User: What surface of Arabidopsis thaliana phosphatidylinositol 4-kinase gamma 6 (PI4KG6) do designs based on this nanobody cover?

Target: GVEPIPVNGGLGGAYYFRDEKGQSVAIVKPTDEEPFAPNNPKGFVGKALGQPGLKPSVRVGETGFREVAAYLLDYDHFANVPPTALVKITHSVFNVNDGMDGNKSREKKKLVSSKIASFQKFVPHDFDASDHGTSSFPVASVHRIGILDIRILNTDRHGGNLLVKKLDDGGVGRFGQVELIPIDHGLCLPETLEDPYFEWIHWPQASIPFSEEELDYIQSLDPVKDCEMLRRELPMIREACLRVLVLCTVFLKEAAVFGLCLAEIGEMMTREFRAGEEEPSELEMLCIEAKRLTTEQDVLSP

Starting nanobody: EVQLVESGGGLVQPGGSLTLSCAASGFEVSDNYLAWYRQAPGKKRELVAGIYTGGETRYADSVKGRFTISRDNAKNSVYLQMNSLRAEDTAVYYCAAGHTWTSFWYGSFDYWGQGTLVTVSS

The two are predicted to dock like this:
């Protein structure tokens, strides 16, 4: 292989790893190079690992296992999340700053840094959704990505996180067909309900009712089994993240049975601003009321 | 002030059992990644057992089936049950706690106890 290339975009450290022909095969994101992390190469330092990060409920140093969680939750590649894993990897390209987390870091610098990182398969693509008209995106692709985003309460689904690949079918396919690839899941599964960001809410595809196939997939989801799998595969994941996953999956299943479309479900999860103030989402209000009723029921129980 | 205080070490015969305790103060054991480490004379400190915030446990291959890590959130304490002890288990045992999951990978925990000596000898 050839030397990895640092990625210029984003707030954290990321690297394209390439094969012998110079073609990218993976994107690698070290956990200690995240925004605010000690070894961030872009000047966004100042916090310790485990402190609140860019989102209050996503801690610094904890986006890597979230990247993997999104992949593991994407059963049958339904949303088309690229293969992702946590790895321990040693390479001189990785950044090391002064001012370490307090022990034998000097010895590690002398031996070339070994880091824990997310390792995601690189997917060749032509654009991202911020650079391409969205109305031509396949309805099923938008729905499948949206279903995942709801389950994981994605706080960062903007057009820059949707890769667009033009389909070349040798000239016999439909004009203008594209493949969507969702990436950058590091700000999913917050420890509490936060305001998600679902750019697709405003896309026409999101207002189209779910297909029978999509409804069957949604009803087959089992958040208890999801949590069991995640505890096994990602034992570092916090229970608070798993409770958010359960809540959002149950909400999705009930809303879909009720007949709500992707856009309507997303709107119920999103906070609104009224009179210049942010208000809890409809989902948050439902959870507050449910907690109140449970507490009243406990007090009245003999 | 954060403190980890180990107890329960001592002299035991091969095949015997011992329970180590670690009382924590200044933080909640339920919110932290917890581990037992050991260091024999002249050797590097090595992981023996760990427990993640969700309760999932990990063990070094050399102690699997013989040692059990547990915690008691109400007592804010961490335990290591050691059974079928062998001479090679002789070491100073340390309790450790950390805020971040990467502590297990780097061996870089935020808090460490003073250690308790376990000697396995005839």
């Amino acid at each position: 292989g050839v030397e990895p290339i640092p990625v210029n975009g984003g707030l954290g450290g990321a690297y394209y790893f390439r094969d012998e022909k110079g073609q990218s095969v993976a994107i690698v994101k070290p956990t200690d190079e995240e925004p605010f992390a000690p070894n961030n190469p872009k000047g966004f330092v100042g916090k310790a690992l485990g402190q609140p990060g860019l989102k209050p409920s996503v801690r610094v140093g904890e986006t890597g296992f979230r990247e993997v969680a999104a992949y593991l939750l994407d059963y049958d590649h339904f949303a088309n999340v690229p293969p992702t894993a946590l790895v321990k990897i040693t390479h001189s390209v990785f950044n090391v700053n002064d001012g370490m987390d307090g022990n034998k870091s000097r010895e590690k610098k002398k031996l070339v840094s070994s880091k824990i990182a997310s390792f995601q398969k690189f997917v060749p693509h032509d654009f991202d959704a911020s650079d391409h008209g969205t109305s031509s995106f396949p309805v099923a692709s938008v729905h499948r990505i949206g279903i995942l985003d709801i389950r994981i309460l994605n706080t960062d689904r903007h057009g820059g996180n949707l890769l667009v690949k033009k389909l070349d079918d040798g000239g016999v396919g439909r004009f203008g067909q594209v493949e969507l690839i969702p990436i950058d899941h590091g700000l999913c599964l917050p420890e509490t309900l936060e305001d998600p960001y679902f750019e697709w809410i405003h896309w026409p595809q999101a207002s189209i009712p779910f297909s029978e196939e999509e409804l069957d997939y949604i009803q087959s989801l089992d958040p208890v089994k999801d949590c069991e799998m995640l505890r096994r595969e990602l034992p570092m994941i916090r229970e608070a993240c798993l409770r958010v996953l359960v809540l959002c999956t149950v909400f999705l299943k009930e809303a879909a049975v009720f007949g709500l479309c992707l856009a309507e479900i997303g709107e119920m999860m999103t906070r609104e601003f009224r009179a210049g103030e942010e208000e809890p989402s409809e989902l948050e209000m439902l959870c507050i009321e449910a907690k109140r009723l449970t507490t009243e029921q406990d007090v009245l129980s003999p | 002030e954060v403190q980890l205080v180990e107890s329960g070490g001592g002299l035991v015969q091969p095949g015997g059992s011992l329970t180590l305790s670690c009382a924590a103060s200044g933080f909640e054991v339920s919110d932290n990644y917890l581990a037992w480490y050991r260091q024999a004379p002249g050797k590097k400190r090595e992981l023996v057992a760990g427990i993640y915030t969700g309760g999932e446990t990990r063990y070094a291959d050399s102690v699997k089936g013989r040692f059990t890590i547990s915690r008691d959130n109400a007592k804010n304490s961490v335990y290591l049950q050691m059974n079928s002890l062998r001479a090679e288990d002789t070491a100073v045992y340390y309790c450790a706690a950390g805020h971040t999951w990467t502590s297990f990978w780097y061996g870089s925990f935020d808090y460490w106890g003073q250690g308790t000596l376990v000697t396995v000898s005839s």

Model: The modelled site is mostly loops, with parts of helices and strands, and mixes hydrophobic and charged side chains. Every structure here, like the effect of every swap, is inferred from computer predictions rather than measured. Numbering runs sequentially along each chain, without an antibody scheme. Each mutant is compared with its parent, the best design so far.

User: Give me a call on E56W with W101L: keep, cut, or indifferent?

Model: Cut; predicted binding worsens. The binder trades an acid for a bulky aromatic in CDR2, and an indole for a smaller aliphatic side chain in CDR3. Neither parent nor mutant is placed reliably on the target, so contacts cannot explain the decline.

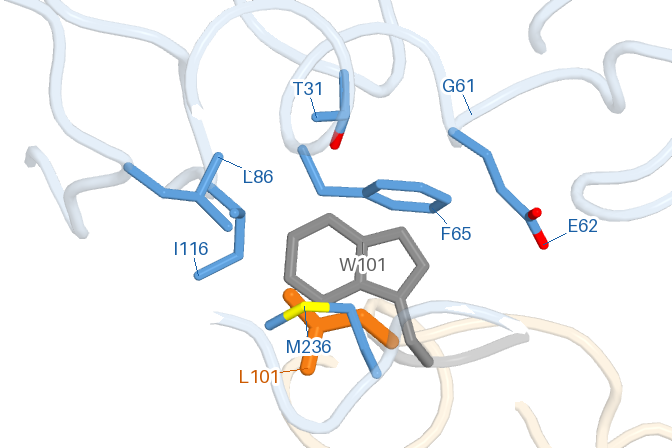
Binder swap W101L near target F65, L86, I116 and M236, with the old side chain gray, the new one orange and target residues blue. Only one of the repeated predictions is pictured each time, with dashes for its possible hydrogen bonds; only those that persist from model to model count as bonds in the text.

User: In your opinion, does H99Y with T100Y push predicted affinity up or down?

Model: Down, by the prediction. These swaps put two tyrosines side by side in the binder's CDR3. Crowding is conceivable, but there is no dependable pose before or after to check it against.

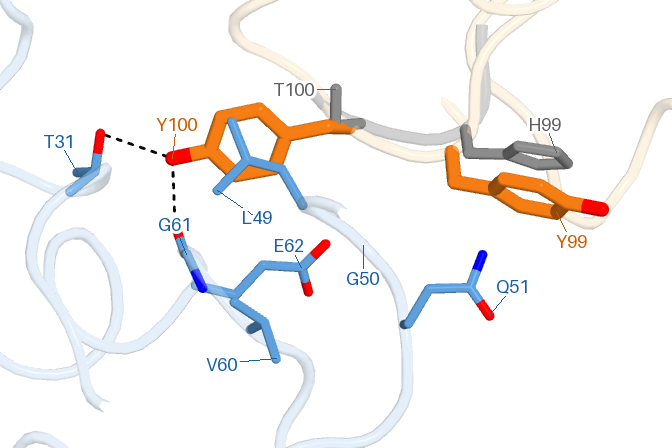
Binder swaps H99Y and T100Y, with target T31, L49, G50 and E62.

User: Up, down, or flat: predicted binding after H99K with T100Y?

Model: Down, as modelled, with placement still uncertain. Binder Y100 now loses beside a flexible, positive lysine as well as beside an aromatic. That casts suspicion on T100Y, although neither mutant isolates it. The starting design remains the parent.

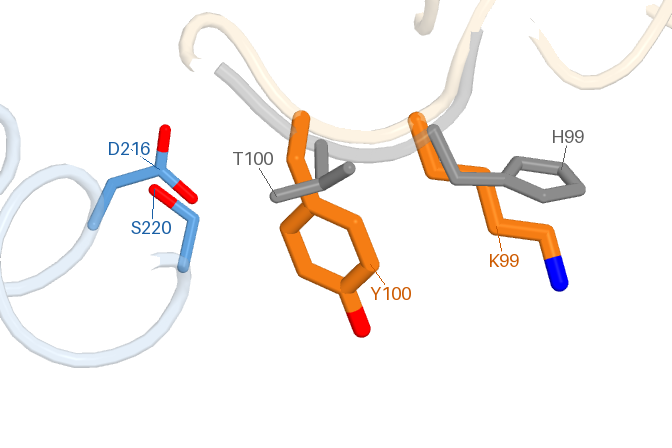
Binder swaps H99K and T100Y near target D216 and S220, with the old binder laid onto the new pose.

User: Does T53S with H99Y weaken or strengthen modelled binding?

Model: It strengthens predicted binding, and this mutant becomes the parent. A credible pose appears where there was none. In CDR2, binder S53 hydrogen-bonds to the backbone of target I237, while binder Y99 makes a backbone hydrogen bond with target R238, so two CDRs meet the same target loop. Serine keeps threonine's hydroxyl without its methyl, which may ease the approach, but neither swap can take the credit alone.

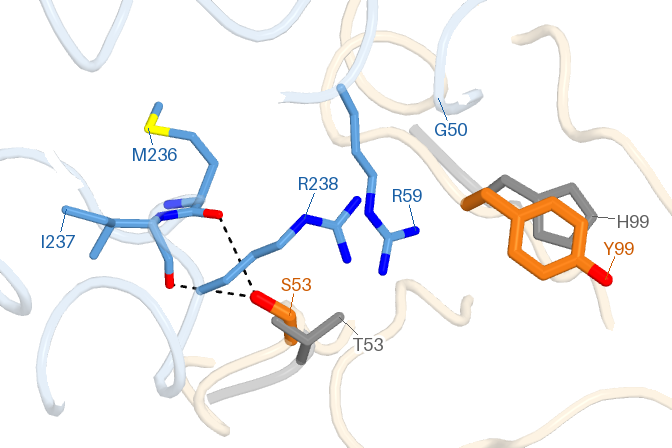
Binder swaps T53S and H99Y, with target G50, R59, M236, I237 and R238.

User: Quick question: is W101E expected to make the binder bind better?

Model: No, it is predicted to bind far worse. In the parent, binder W101 nestles among target T31, E62, F65, L86, I116 and M236 and hydrogen-bonds to the backbone of target G61. With glutamate, the pose becomes unreliable. The likely cost is putting a charge into a largely hydrophobic pocket while losing the indole's broad face and hydrogen-bond donor.

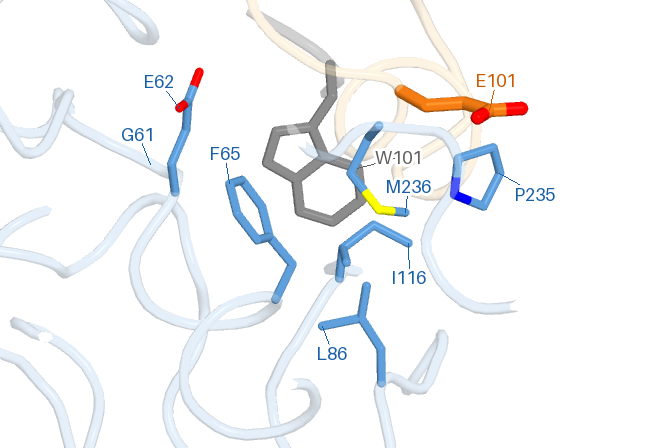
Binder swap W101E among target G61, E62, F65, L86, I116 and M236.

User: How does T100S alter the way the binder recognises the target?

Model: Predicted recognition improves, so S100 is carried forward. Binder residue 100 rests against target L49 both before and after, and neighbouring binder Y99 gains contact with target G50. Removing threonine's branch may let the loop settle closer, a reading that also fits the losses involving bulky Y100.

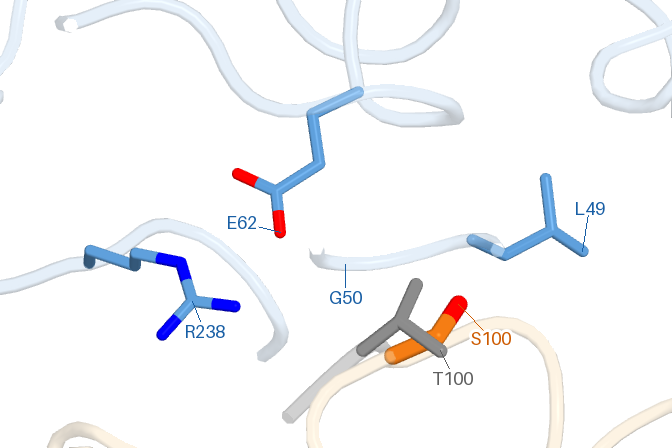
Binder swap T100S, with target L49, G50, E62 and R238.

User: Your call on Y33E with W101V: keep, cut, or indifferent?

Model: Cut; computed binding is far worse. Binder Y33, in CDR1, lies against target M236 and R238 in the parent and hydrogen-bonds to the M236 backbone, while binder W101 fills its pocket. The mutant has no trustworthy placement. Valine is probably too small for that pocket, and glutamate lacks tyrosine's flat ring, but their shares of the loss cannot be separated.

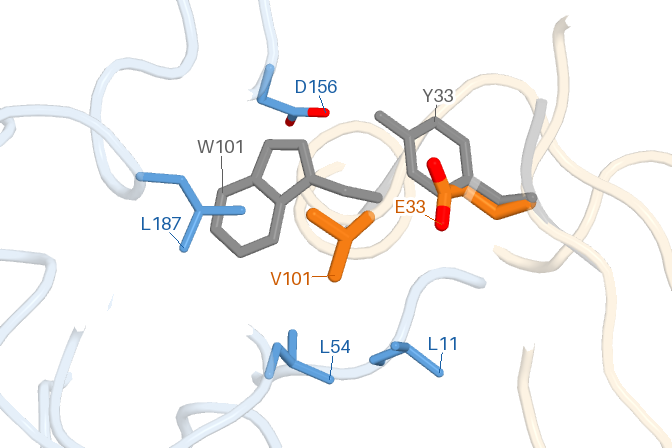
Binder swaps Y33E and W101V near target L11, L54, D156 and L187, with the old binder laid onto the new pose.

User: Do you expect S53K to push affinity up or down?

Model: Far down, in the prediction. In this parent, binder S53 only grazes target M236, I237 and R238, yet lysine leaves the binder without a settled pose. A long, positive side chain may lack room there or be repelled by target R238. Light contact evidently does not make a position free to vary.

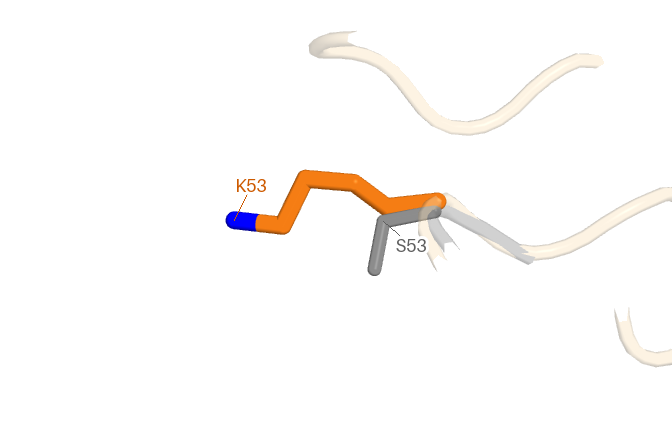
Binder swap S53K, with the old binder laid onto the new pose and no target residue close enough to draw.

User: Up, down, or flat: modelled binding after Y52M with W105H?

Model: Sharply down, as computed. The parent sets binder Y52 against target P235 and M236, and binder W105 against target K88 and I116. The mutant cannot be placed with confidence. Flexible methionine and small, polar histidine may offer poorer packing surfaces, though either swap could account for the drop.

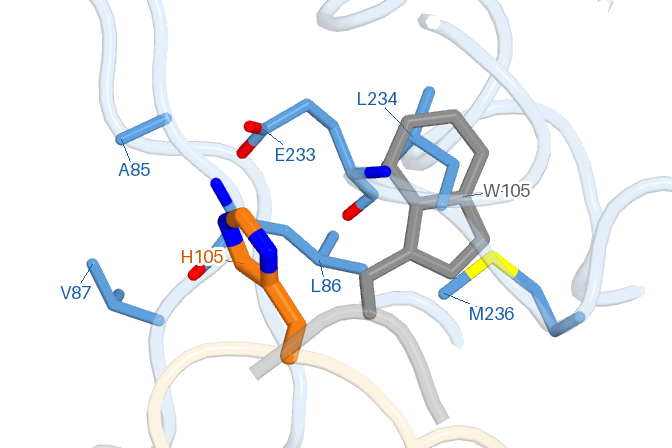
Binder swap W105H near target A85, L86, V87 and M236, with the old binder laid onto the new pose.

User: Does Y52F alone weaken or strengthen predicted binding?

Model: It greatly weakens predicted binding, and the pose becomes uncertain. Phenylalanine keeps the ring that could cover target P235 and M236, removing only the hydroxyl. Binder Y52 shows no hydrogen bond to the target, so the contacts do not explain a loss this large.

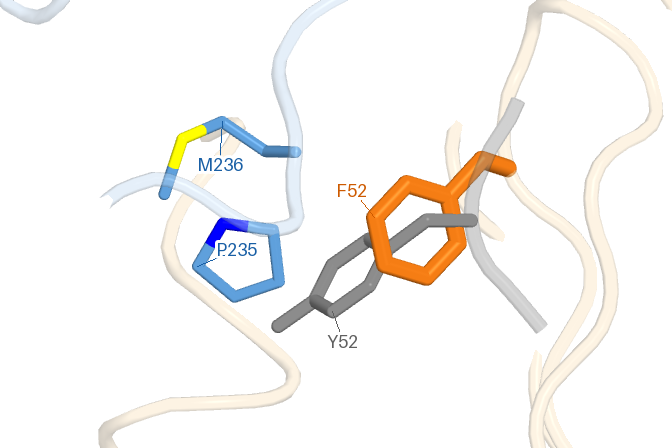
Binder swap Y52F beside target P235 and M236.

User: Quick question: does E56S with W105Y give better computed binding?

Model: Yes, predicted binding goes up, and both swaps join the parent. Binder S56 touches target P235 as the glutamate does. Binder Y105 retains tryptophan's contact with target I116 but gives up target K88. Elsewhere, binder Y106 gains a hydrogen bond to target T31 and contact with target L49, while binder Y33 loses its packing against target M236. A smaller ring at 105 might help its neighbour settle, but the benefit could also come from E56S.

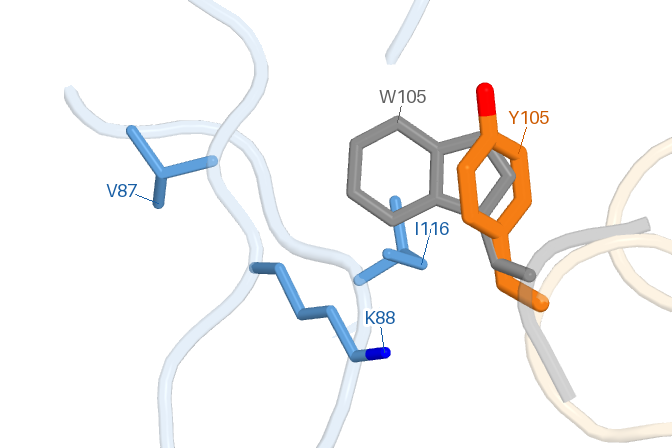
Binder swap W105Y, with target V87, K88 and I116.

User: How does W101S alter recognition of the target?

Model: Modelled recognition becomes far worse. The parent's W101 contacts target T31, F65, L86, I116 and M236 and bonds to the backbone of target G61; serine yields no convincing pose. Since an uncharged replacement also fails, losing the large indole seems a better general explanation than charge alone.

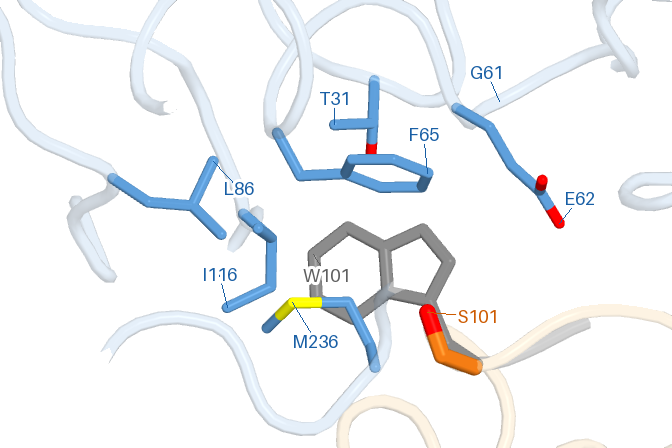
Binder swap W101S among target T31, G61, F65, L86, I116 and M236.

User: Keep, cut, or indifferent: S56M with S100V?

Model: Cut; expected binding falls steeply. In the parent, binder S56 meets target P235 and binder S100 meets target L49, whereas the mutant's placement is doubtful. Both swaps exchange a small hydroxyl side chain for hydrophobic bulk. Valine restores a branch like threonine's, consistent with tight space at 100, but methionine may contribute too.

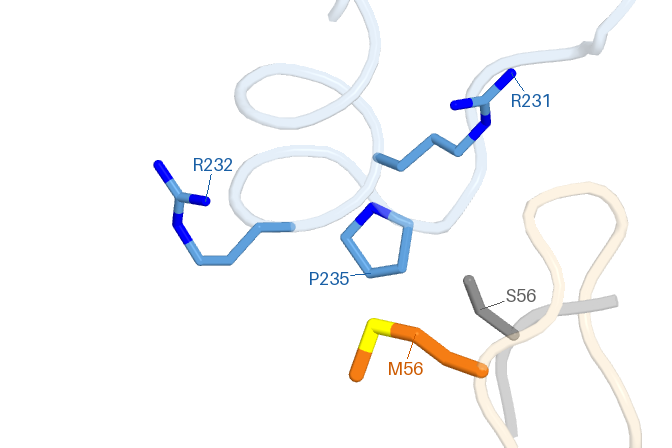
Binder swap S56M, with target R231, R232 and P235.

User: What is your view on S56L with Y99Q: predicted affinity up or down?

Model: Down by a large margin, as modelled. Binder L56 still touches target P235, and binder Q99 preserves the contact with target G50 and the backbone hydrogen bond with target R238. The differences lie elsewhere: binder W101 loses target T31, and binder Y106 loses both its bond to target T31 and its contact with target L49, although binder Y33 regains packing on target M236. This suggests that CDR3 shifts, through either swap or both.

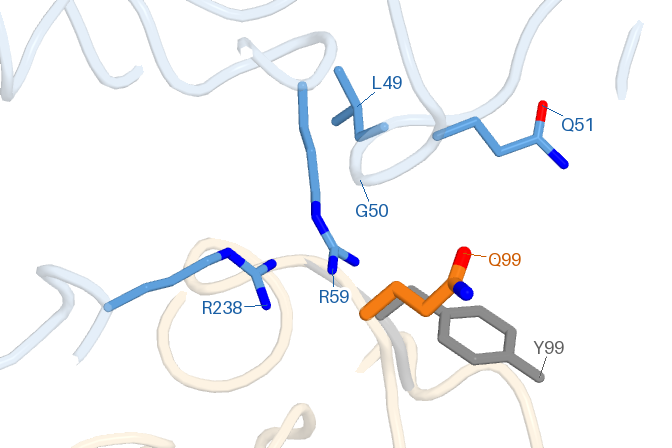
Binder swap Y99Q, with target L49, G50, Q51, R59 and R238.

User: Which design ranks best overall?

Model: The one carrying T53S, E56S, H99Y, T100S and W105Y. Its predicted binding is far better than the starting design's, and its modelled interface is moderately confident.

Final nanobody: EVQLVESGGGLVQPGGSLTLSCAASGFEVSDNYLAWYRQAPGKKRELVAGIYSGGSTRYADSVKGRFTISRDNAKNSVYLQMNSLRAEDTAVYYCAAGYSWTSFYYGSFDYWGQGTLVTVSS

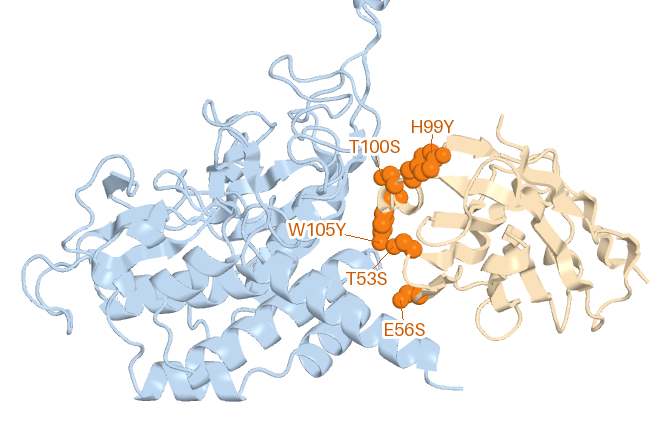
The whole final complex, with the target pale blue, the binder pale orange and side chains that differ from the start as orange spheres.

User: What does this target want from a binder?

Model: The predictions favor tryptophan at binder 101, filling the pocket lined by target F65, L86, I116 and M236 and bonding to the backbone of target G61. Binder tyrosines carry much of the rest. Y33 and Y52 cover the target loop from P235 to R238, where binder D31 and Y99 add backbone hydrogen bonds with R238. Binder Y105 and Y106 lie against target I116, and Y106 also bonds to its backbone and to target T31.

Between these aromatics, the predictions favor small serines at binder 53, 56 and 100, although only the gain at 100 is isolated. They argue against a small or acidic residue at 101, lysine at 53 and even phenylalanine at 52. With less certainty, because the swaps come in pairs, they also disfavor bulky or branched residues at 100, large hydrophobics at 56, glutamate at 33, glutamine at 99 and histidine at 105.